# Mutations in a minibinder against a YCII-related domain-containing protein

The target is a YCII-related domain-containing protein from Actinomycetota.

Target sequence: MKYMLLIYGNEEAFNSIGAEALAELIRETDALNQELFESGELVGAYGVADEVNTKMVRVTGGTPVVTDGPYAEAKEFLGSFMIVDCDGLDRALEIAARAPSARHWGVEVRPLMHEANVGP

Starting binder sequence: GERRQRMANAYLRWLLRRAGKALDKQAPQQSREEQIARLDRVADTVYDDHKASHGLDAEAERIFDDFYDGALARILARQ

Modelled complex:
Amino acid sequence: MKYMLLIYGNEEAFNSIGAEALAELIRETDALNQELFESGELVGAYGVADEVNTKMVRVTGGTPVVTDGPYAEAKEFLGSFMIVDCDGLDRALEIAARAPSARHWGVEVRPLMHEANVGP
Amino acid sequence: GERRQRMANAYLRWLLRRAGKALDKQAPQQSREEQIARLDRVADTVYDDHKASHGLDAEAERIFDDFYDGALARILARQ
């Protein structure tokens, strides 16, 4: 079953751990991703661009309107996420606990109940 | 491939920008020697991880050189 592991962060949280801890957190995350790739459990891992790059699209009267997303008032923003395919929720929680962000900001785990197949 | 390398290099820019901000924020509490030692440790950690995870192309080397030179220049200018 597939699970989304969501890592939230903010500017203050990243700054509070310092440069060495940030660099080590990235290294540890890369090592975990490599282990999950080798076990066949990693579907993908993605870094999300800074919140200031967020766009909102709405259709009003049949016309698409693009605006900037709400970044100035966000206290937490999505920093990265990964999708794992593993043997149930207990394994997904075990993986999340190994993610270095679990000891800093936490990791949100969401089961994926539906997957649309639109590719070749 | 080339697309995967471009994405890895964009992430490298993002990471080094944040690391540089964190180094600068803490710098007033540290001697020049401490600031340089921390810059060296952070740069080495990120360099080694990027090399092991994605390899190094010419663009990645330029990104690291620009980061290091810029951070060192700021340390020296704080004097």
């Amino acid at each position: 079953m597939k699970y989304m592991l969501l890592i939230y962060g903010n500017e203050e949280a990243f700054n509070s751990i310092g440069a060495e801890a940030l660099a080590e957190l990235i290294r540890e995350t890369d090592a975990l991703n490599q282990e999950l790739f080798e076990s066949g459990e990693l579907v993908g891992a993605y870094g999300v661009a800074d919140e200031v790059n967020t766009k909102m699209v709405r259709v009003t009267g049949g016309t698409p309107v693009v605006t900037d997303g709400p970044y100035a008032e966000a206290k937490e923003f999505l920093g990265s996420f990964m999708i794992v395919d593993c043997d149930g929720l207990d394994r997904a929680l075990e993986i999340a606990a190994r993610a270095p962000s679990a000891r800093h900001w936490g990791v949100e785990v969401r089961p994926l109940m539906h997957e649309a197949n639109v590719g070749p | 491939g080339e697309r995967r390398q471009r994405m890895a290099n964009a992430y490298l820019r993002w990471l080094l920008r944040r690391a540089g901000k964190a180094l600068d924020k803490q710098a007033p509490q540290q001697s020049r020697e401490e600031q340089i030692a921390r810059l060296d440790r952070v740069a080495d950690t990120v360099y080694d991880d990027h090399k092991a995870s994605h390899g190094l192309d010419a663009e990645a080397e330029r990104i690291f050189d620009d980061f290091y030179d810029g951070a060192l220049a700021r340390i020296l200018a704080r004097q």

Every structure and binding outcome here comes from prediction rather than measurement.

## Gln26 to Tyr

In the starting design, the initial reference, Gln26 on the binder's first helix only grazes target Gly18 and Ala19. The takeaway for Gln26 to Tyr is that predicted binding deteriorates. The candidate has no reliable pose, so crowding by the ring is only a possible explanation.

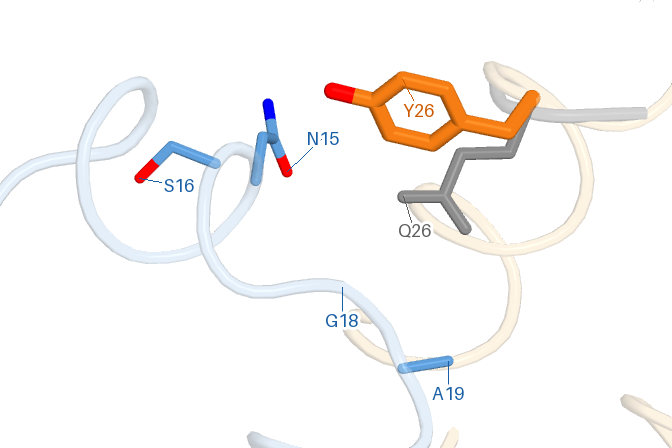
Gln26 to Tyr, overlaid on the reference pose, with the old side chain gray, the new one orange, and target Asn15, Ser16, Gly18 and Ala19 blue. These views use one predicted model apiece and draw its polar contacts as dashes; the description keeps to bonds found in a majority of the models.

## Tyr11 to Trp

Binder Tyr11, on the first helix, rests against target Ile26. If it becomes Trp, predicted binding goes up sharply, and this candidate becomes the reference. Trp11 meets the same residue, so no new partner explains the gain; the larger indole may cover the hydrophobic surface better.

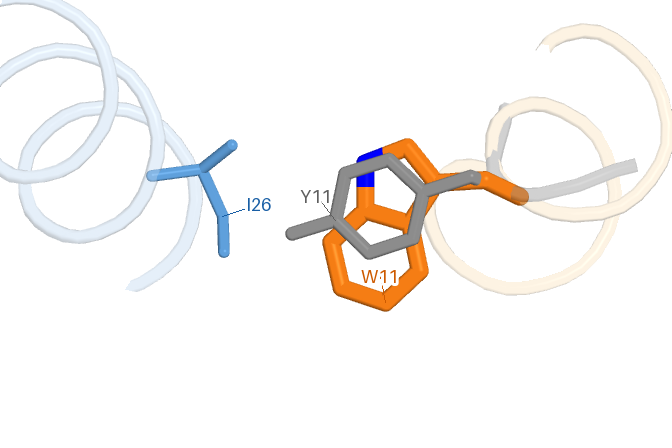
Tyr11 to Trp beside target Ile26.

## Trp14 to Gln

A turn along, binder Trp14 lies against target Phe14 and hydrogen-bonds to Asp50. Owing to its mutation to Gln, the modelled complex strengthens, and Gln14 is carried forward. It contacts target Ala49 and Asp50, hydrogen-bonding to the Asp50 side chain and the backbone of Val48 and Asp50. A flexible amide, both donor and acceptor, probably suits this loop better than a ring.

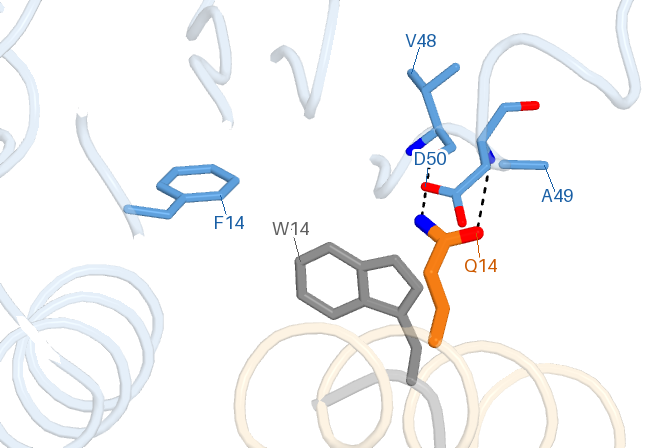
Trp14 to Gln with target Phe14, Val48, Ala49 and Asp50.

## Ser53 to Tyr

Ser53, on the binder's second helix, just reaches target Asp30. With Ser53 to Tyr, the predicted association seems to hold, and the reference stands. The ring lies against target Asp30 and Gln34, but covering these polar residues apparently adds little.

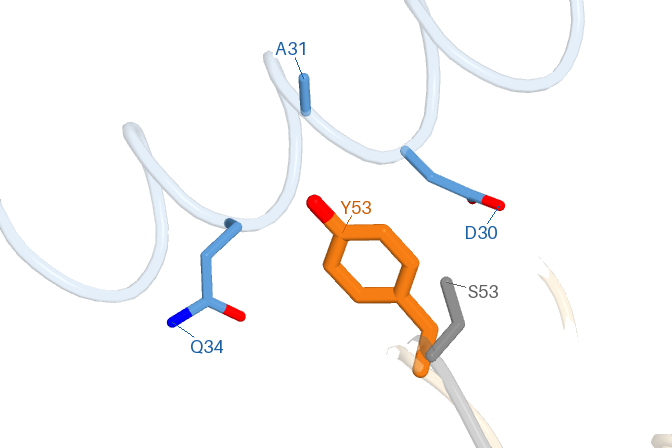
Ser53 to Tyr near target Asp30, Ala31 and Gln34.

## Leu23 to Lys

Leu23, on the binder's first helix, sits against target Ala19. What happens to predicted binding with Leu23 to Lys is that it falls steeply. No dependable pose emerges; a charge may be poorly tolerated at this nonpolar contact.

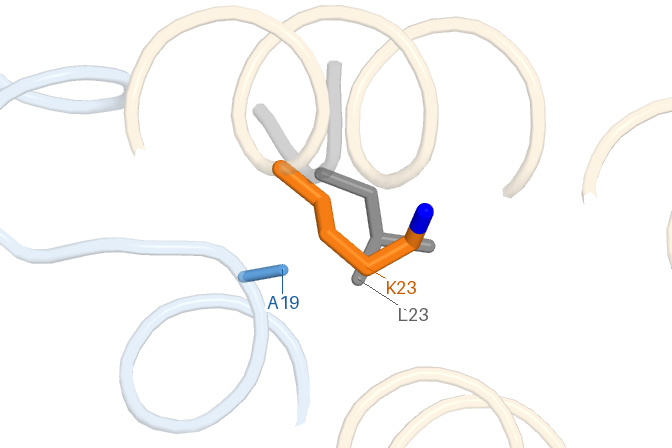
Leu23 to Lys, overlaid on the reference pose, beside target Ala19.

## Ser53 to Leu

Binder Ser53 makes only glancing contact with target Asp30. For Ser53 to Leu, the takeaway is that computed binding holds steady, so Ser stays. Leu settles against Asp30, while binder Gln14 loses its hydrogen bond to the target's Asp50 side chain. These changes may be minor or may cancel.

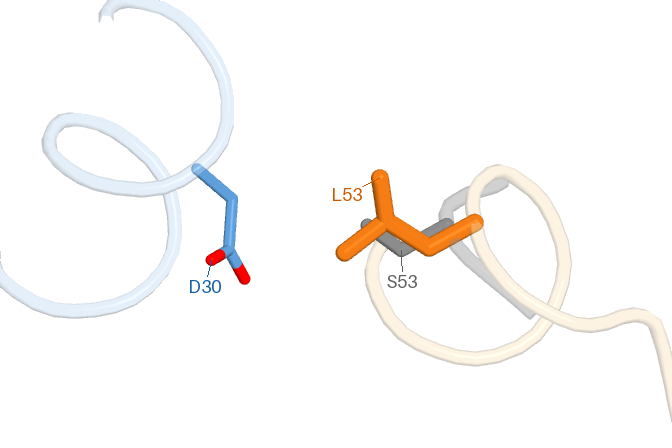
Ser53 to Leu beside target Asp30.

## Arg17 to Asn

Arg17, on the binder's first helix, forms a salt bridge with target Asp50. If Asn replaces it, binding is expected to stay flat, and the reference is unchanged. Asn17 makes no lasting target contact. The bridge seems dispensable, perhaps because binder Gln14 and Arg18 also engage Asp50.

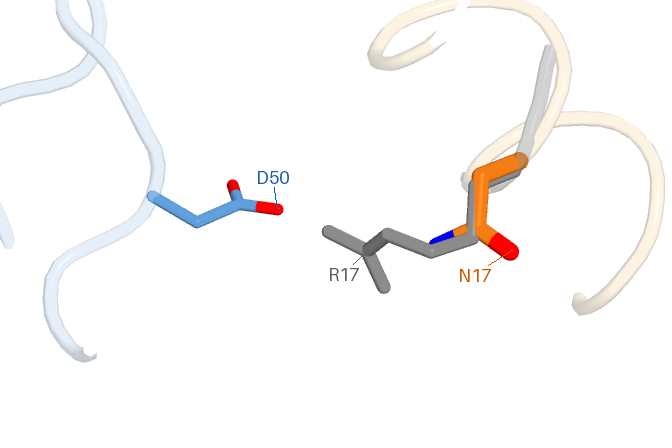
Arg17 to Asn near target Asp50.

## Leu23 to Arg

Binder Leu23 offers target Ala19 a hydrocarbon surface. Owing to Leu23 to Arg, the predicted complex weakens greatly, and Leu is retained. As with Lys, the binder cannot be placed with confidence, suggesting that long, positive side chains suit this site poorly.

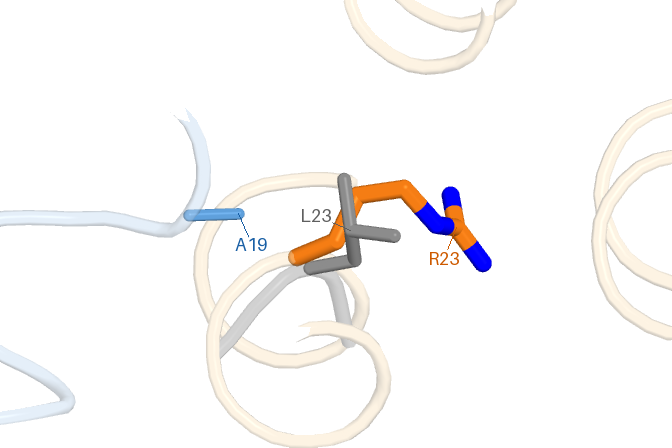
Leu23 to Arg with target Ala19.

## Leu15 to Met

Leu15, on the binder's first helix, touches target Ile26. With Leu15 to Met, the modelled association seems to hold, and the reference keeps Leu. Met preserves the contact, plausibly because it is flexible, nonpolar and similar in size.

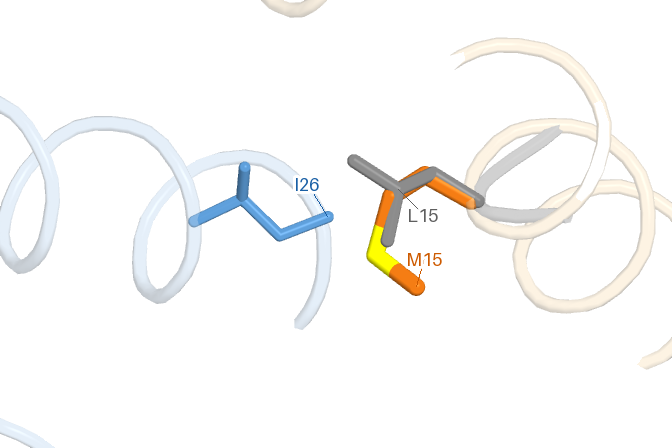
Leu15 to Met beside target Ile26.

## Arg38 to Tyr

Arg38, on the binder's second helix, lies along target Glu20 and forms a salt bridge with it. What happens with Arg38 to Tyr is that predicted binding drops sharply.

The pose shifts, with Tyr38 hydrogen-bonding to the target's Ile17 backbone and contacting Gly18, Ala19 and Leu22. Binder Gln14 loses its bond to the target's Asp50 side chain, and binder Gln26 loses its hold on Gly18 and Ala19. Accommodating the ring appears to cost more than it returns.

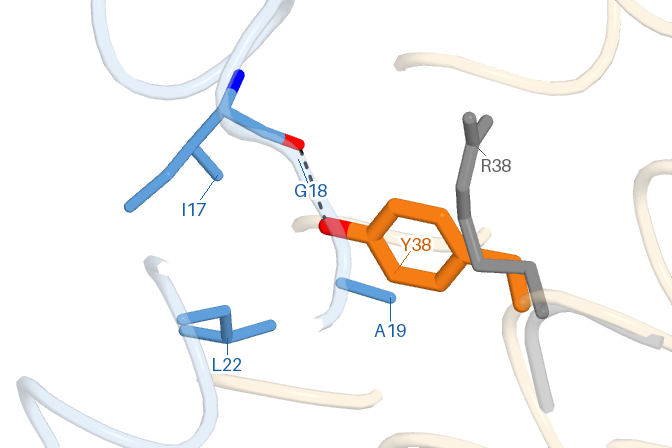
Arg38 to Tyr, with the old binder overlaid on the new pose, near target Ile17, Gly18, Ala19 and Leu22.

## Gln26 to Asp

In the current reference, binder Gln26 touches target Gly18 and hydrogen-bonds to the Ala19 backbone. The takeaway for Gln26 to Asp is weaker predicted binding, so Gln remains. Asp26 makes no persistent target contact. Taken with the Tyr result, this suggests that the site prefers a slender, neutral side chain with glutamine's reach.

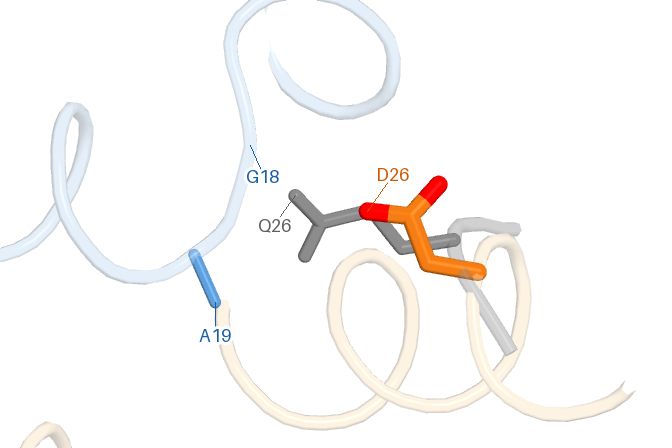
Gln26 to Asp near target Gly18 and Ala19.

## Arg38 to Ser

Binder Arg38 meets target Glu20 through both packing and charge. If it is shortened to Ser, predicted binding goes up, and this candidate becomes the reference.

Ser38 hydrogen-bonds to Glu20, as does binder Gln26, which gives up its contact with target Gly18. Binder Arg41 now also packs against Glu20. Unlike bulky Tyr, a small polar residue may let its neighbours gather around the glutamate.

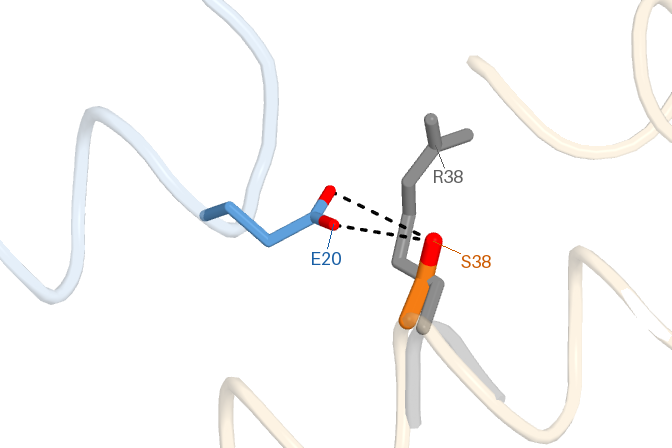
Arg38 to Ser beside target Glu20.

## Arg18 to Met

Arg18, on the binder's first helix, leans on target Phe14 and forms a salt bridge with Asp50. Owing to Arg18 to Met, the computed complex weakens severely. There is no trustworthy pose to inspect, but Met cannot form the bridge, and nonpolar packing alone may be insufficient.

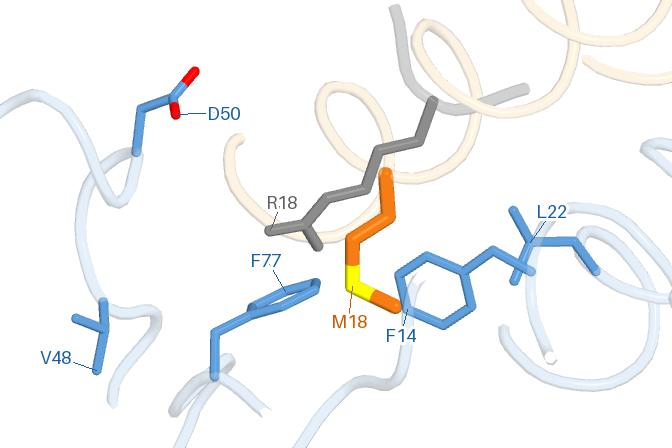
Arg18 to Met with target Phe14, Leu22, Val48, Asp50 and Phe77.

## Lys21 to Arg

Lys21, on the binder's first helix, forms a salt bridge with target Glu11. With Lys21 to Arg, the predicted association seems unchanged, and Lys stays. Arg21 keeps the bridge, suggesting that either cation serves. Binder Arg17 loses its bridge to target Asp50, again at no evident cost.

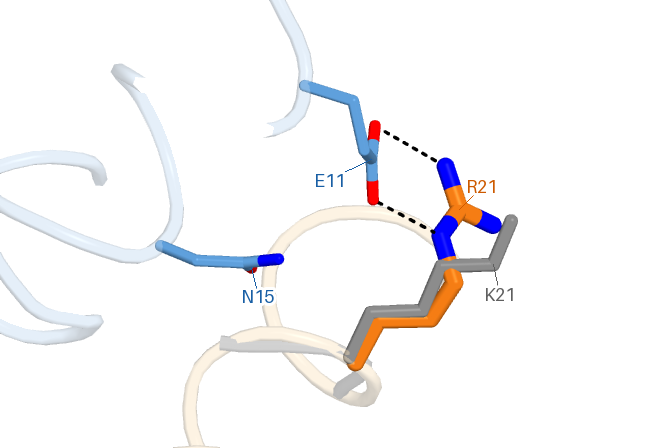
Lys21 to Arg near target Glu11 and Asn15.

## Asp49 to Ser

Asp49, on the binder's second helix, contacts target Arg27 and the like-charged Asp30. What happens to predicted binding with Asp49 to Ser is that it stays put, as does the reference.

Ser49 still touches Arg27 and hydrogen-bonds to Asp30, while binder Val42 and Val46 gain contact with target Ala23. These favorable-looking contacts do not explain the flat result.

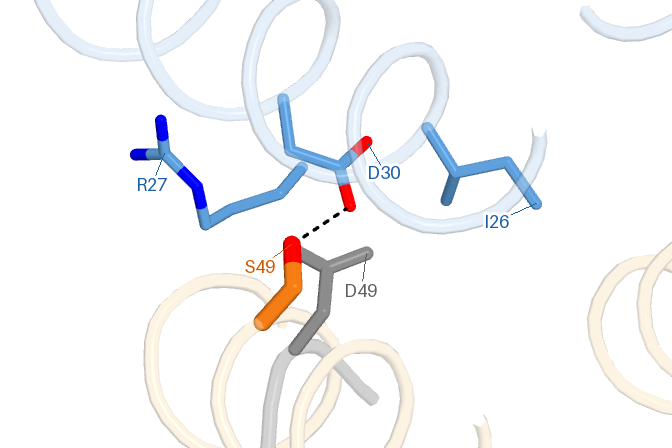
Asp49 to Ser with target Ile26, Arg27 and Asp30.

## Arg18 to Asp

Binder Arg18 spans the target's aromatic Phe14 and acidic Asp50. For Arg18 to Asp, the takeaway is that modelled binding deteriorates, so Arg is kept. Asp18 loses the packing and the bridge, and probably repels nearby Asp50. The contacts leave unexplained why Met fares worse still.

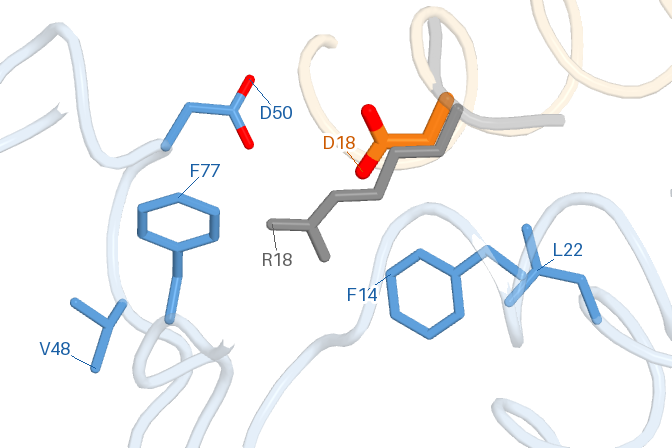
Arg18 to Asp with target Phe14, Leu22, Val48, Asp50 and Phe77.

## Ser53 to Thr

Binder Ser53 brushes target Asp30. If Thr takes its place, predicted binding stays flat, and the mutation is not retained. Thr touches Asp30 just as lightly, consistent with a peripheral position. The bridge from binder Lys21 to target Glu11 disappears without apparent penalty.

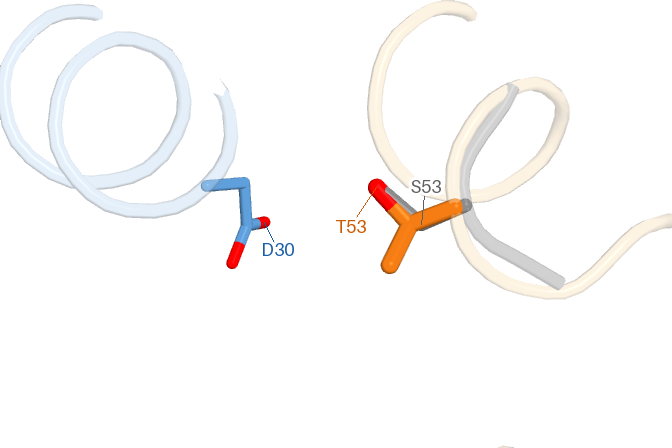
Ser53 to Thr beside target Asp30.

## Leu15 to Tyr

Binder Leu15 makes a nonpolar contact with target Ile26. With Leu15 to Tyr, the predicted association seems to deteriorate greatly. Tyr contacts target Leu22, Ala23 and Ile26 and hydrogen-bonds to the backbone of Leu22 and Ala23. The added contacts do not account for the loss; a rigid ring may fit awkwardly where Leu and Met sit comfortably.

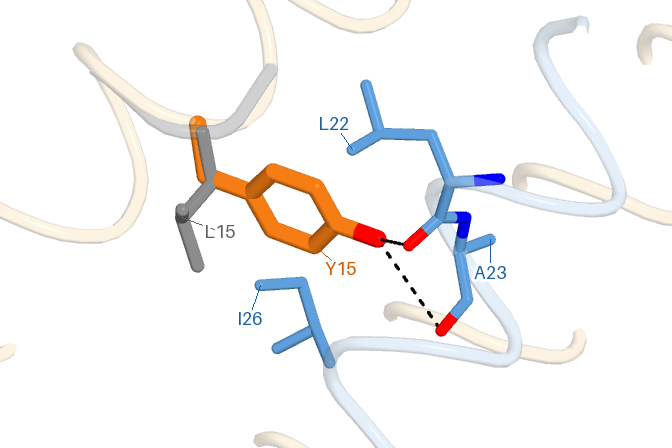
Leu15 to Tyr with target Leu22, Ala23 and Ile26.

## The final design and the target's preferences

The best design combines Tyr11 to Trp, Trp14 to Gln and Arg38 to Ser. It is predicted to bind far better than the start, with a confidently modelled interface in which binder Trp11 now rests against target Gly47.

Final binder sequence: GERRQRMANAWLRQLLRRAGKALDKQAPQQSREEQIASLDRVADTVYDDHKASHGLDAEAERIFDDFYDGALARILARQ

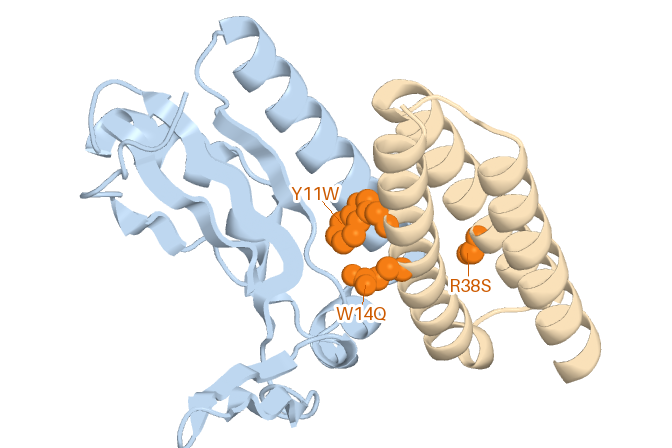
The final complex, with the target pale blue, the binder pale orange and the mutated side chains as orange spheres.

On the binder's first helix, the predictions favor Trp at 11, Leu or Met at 15 against target Ile26, and Leu at 23 against target Ala19. Alongside these nonpolar contacts, they favor Gln at 14 for the target's Val48 to Asp50 loop, Arg at 18 for target Phe14 and Asp50, and Gln at 26 for target Ala19 and Glu20. On the second helix, they favor small, polar Ser at 38, sharing Glu20 with binder Arg41.

Binder positions 17, 21, 49 and 53 tolerate the mutations tried without predicted gain. The predictions argue against Tyr at 15, 26 or 38, a positive charge at 23, Asp at 26, and Met or Asp at 18.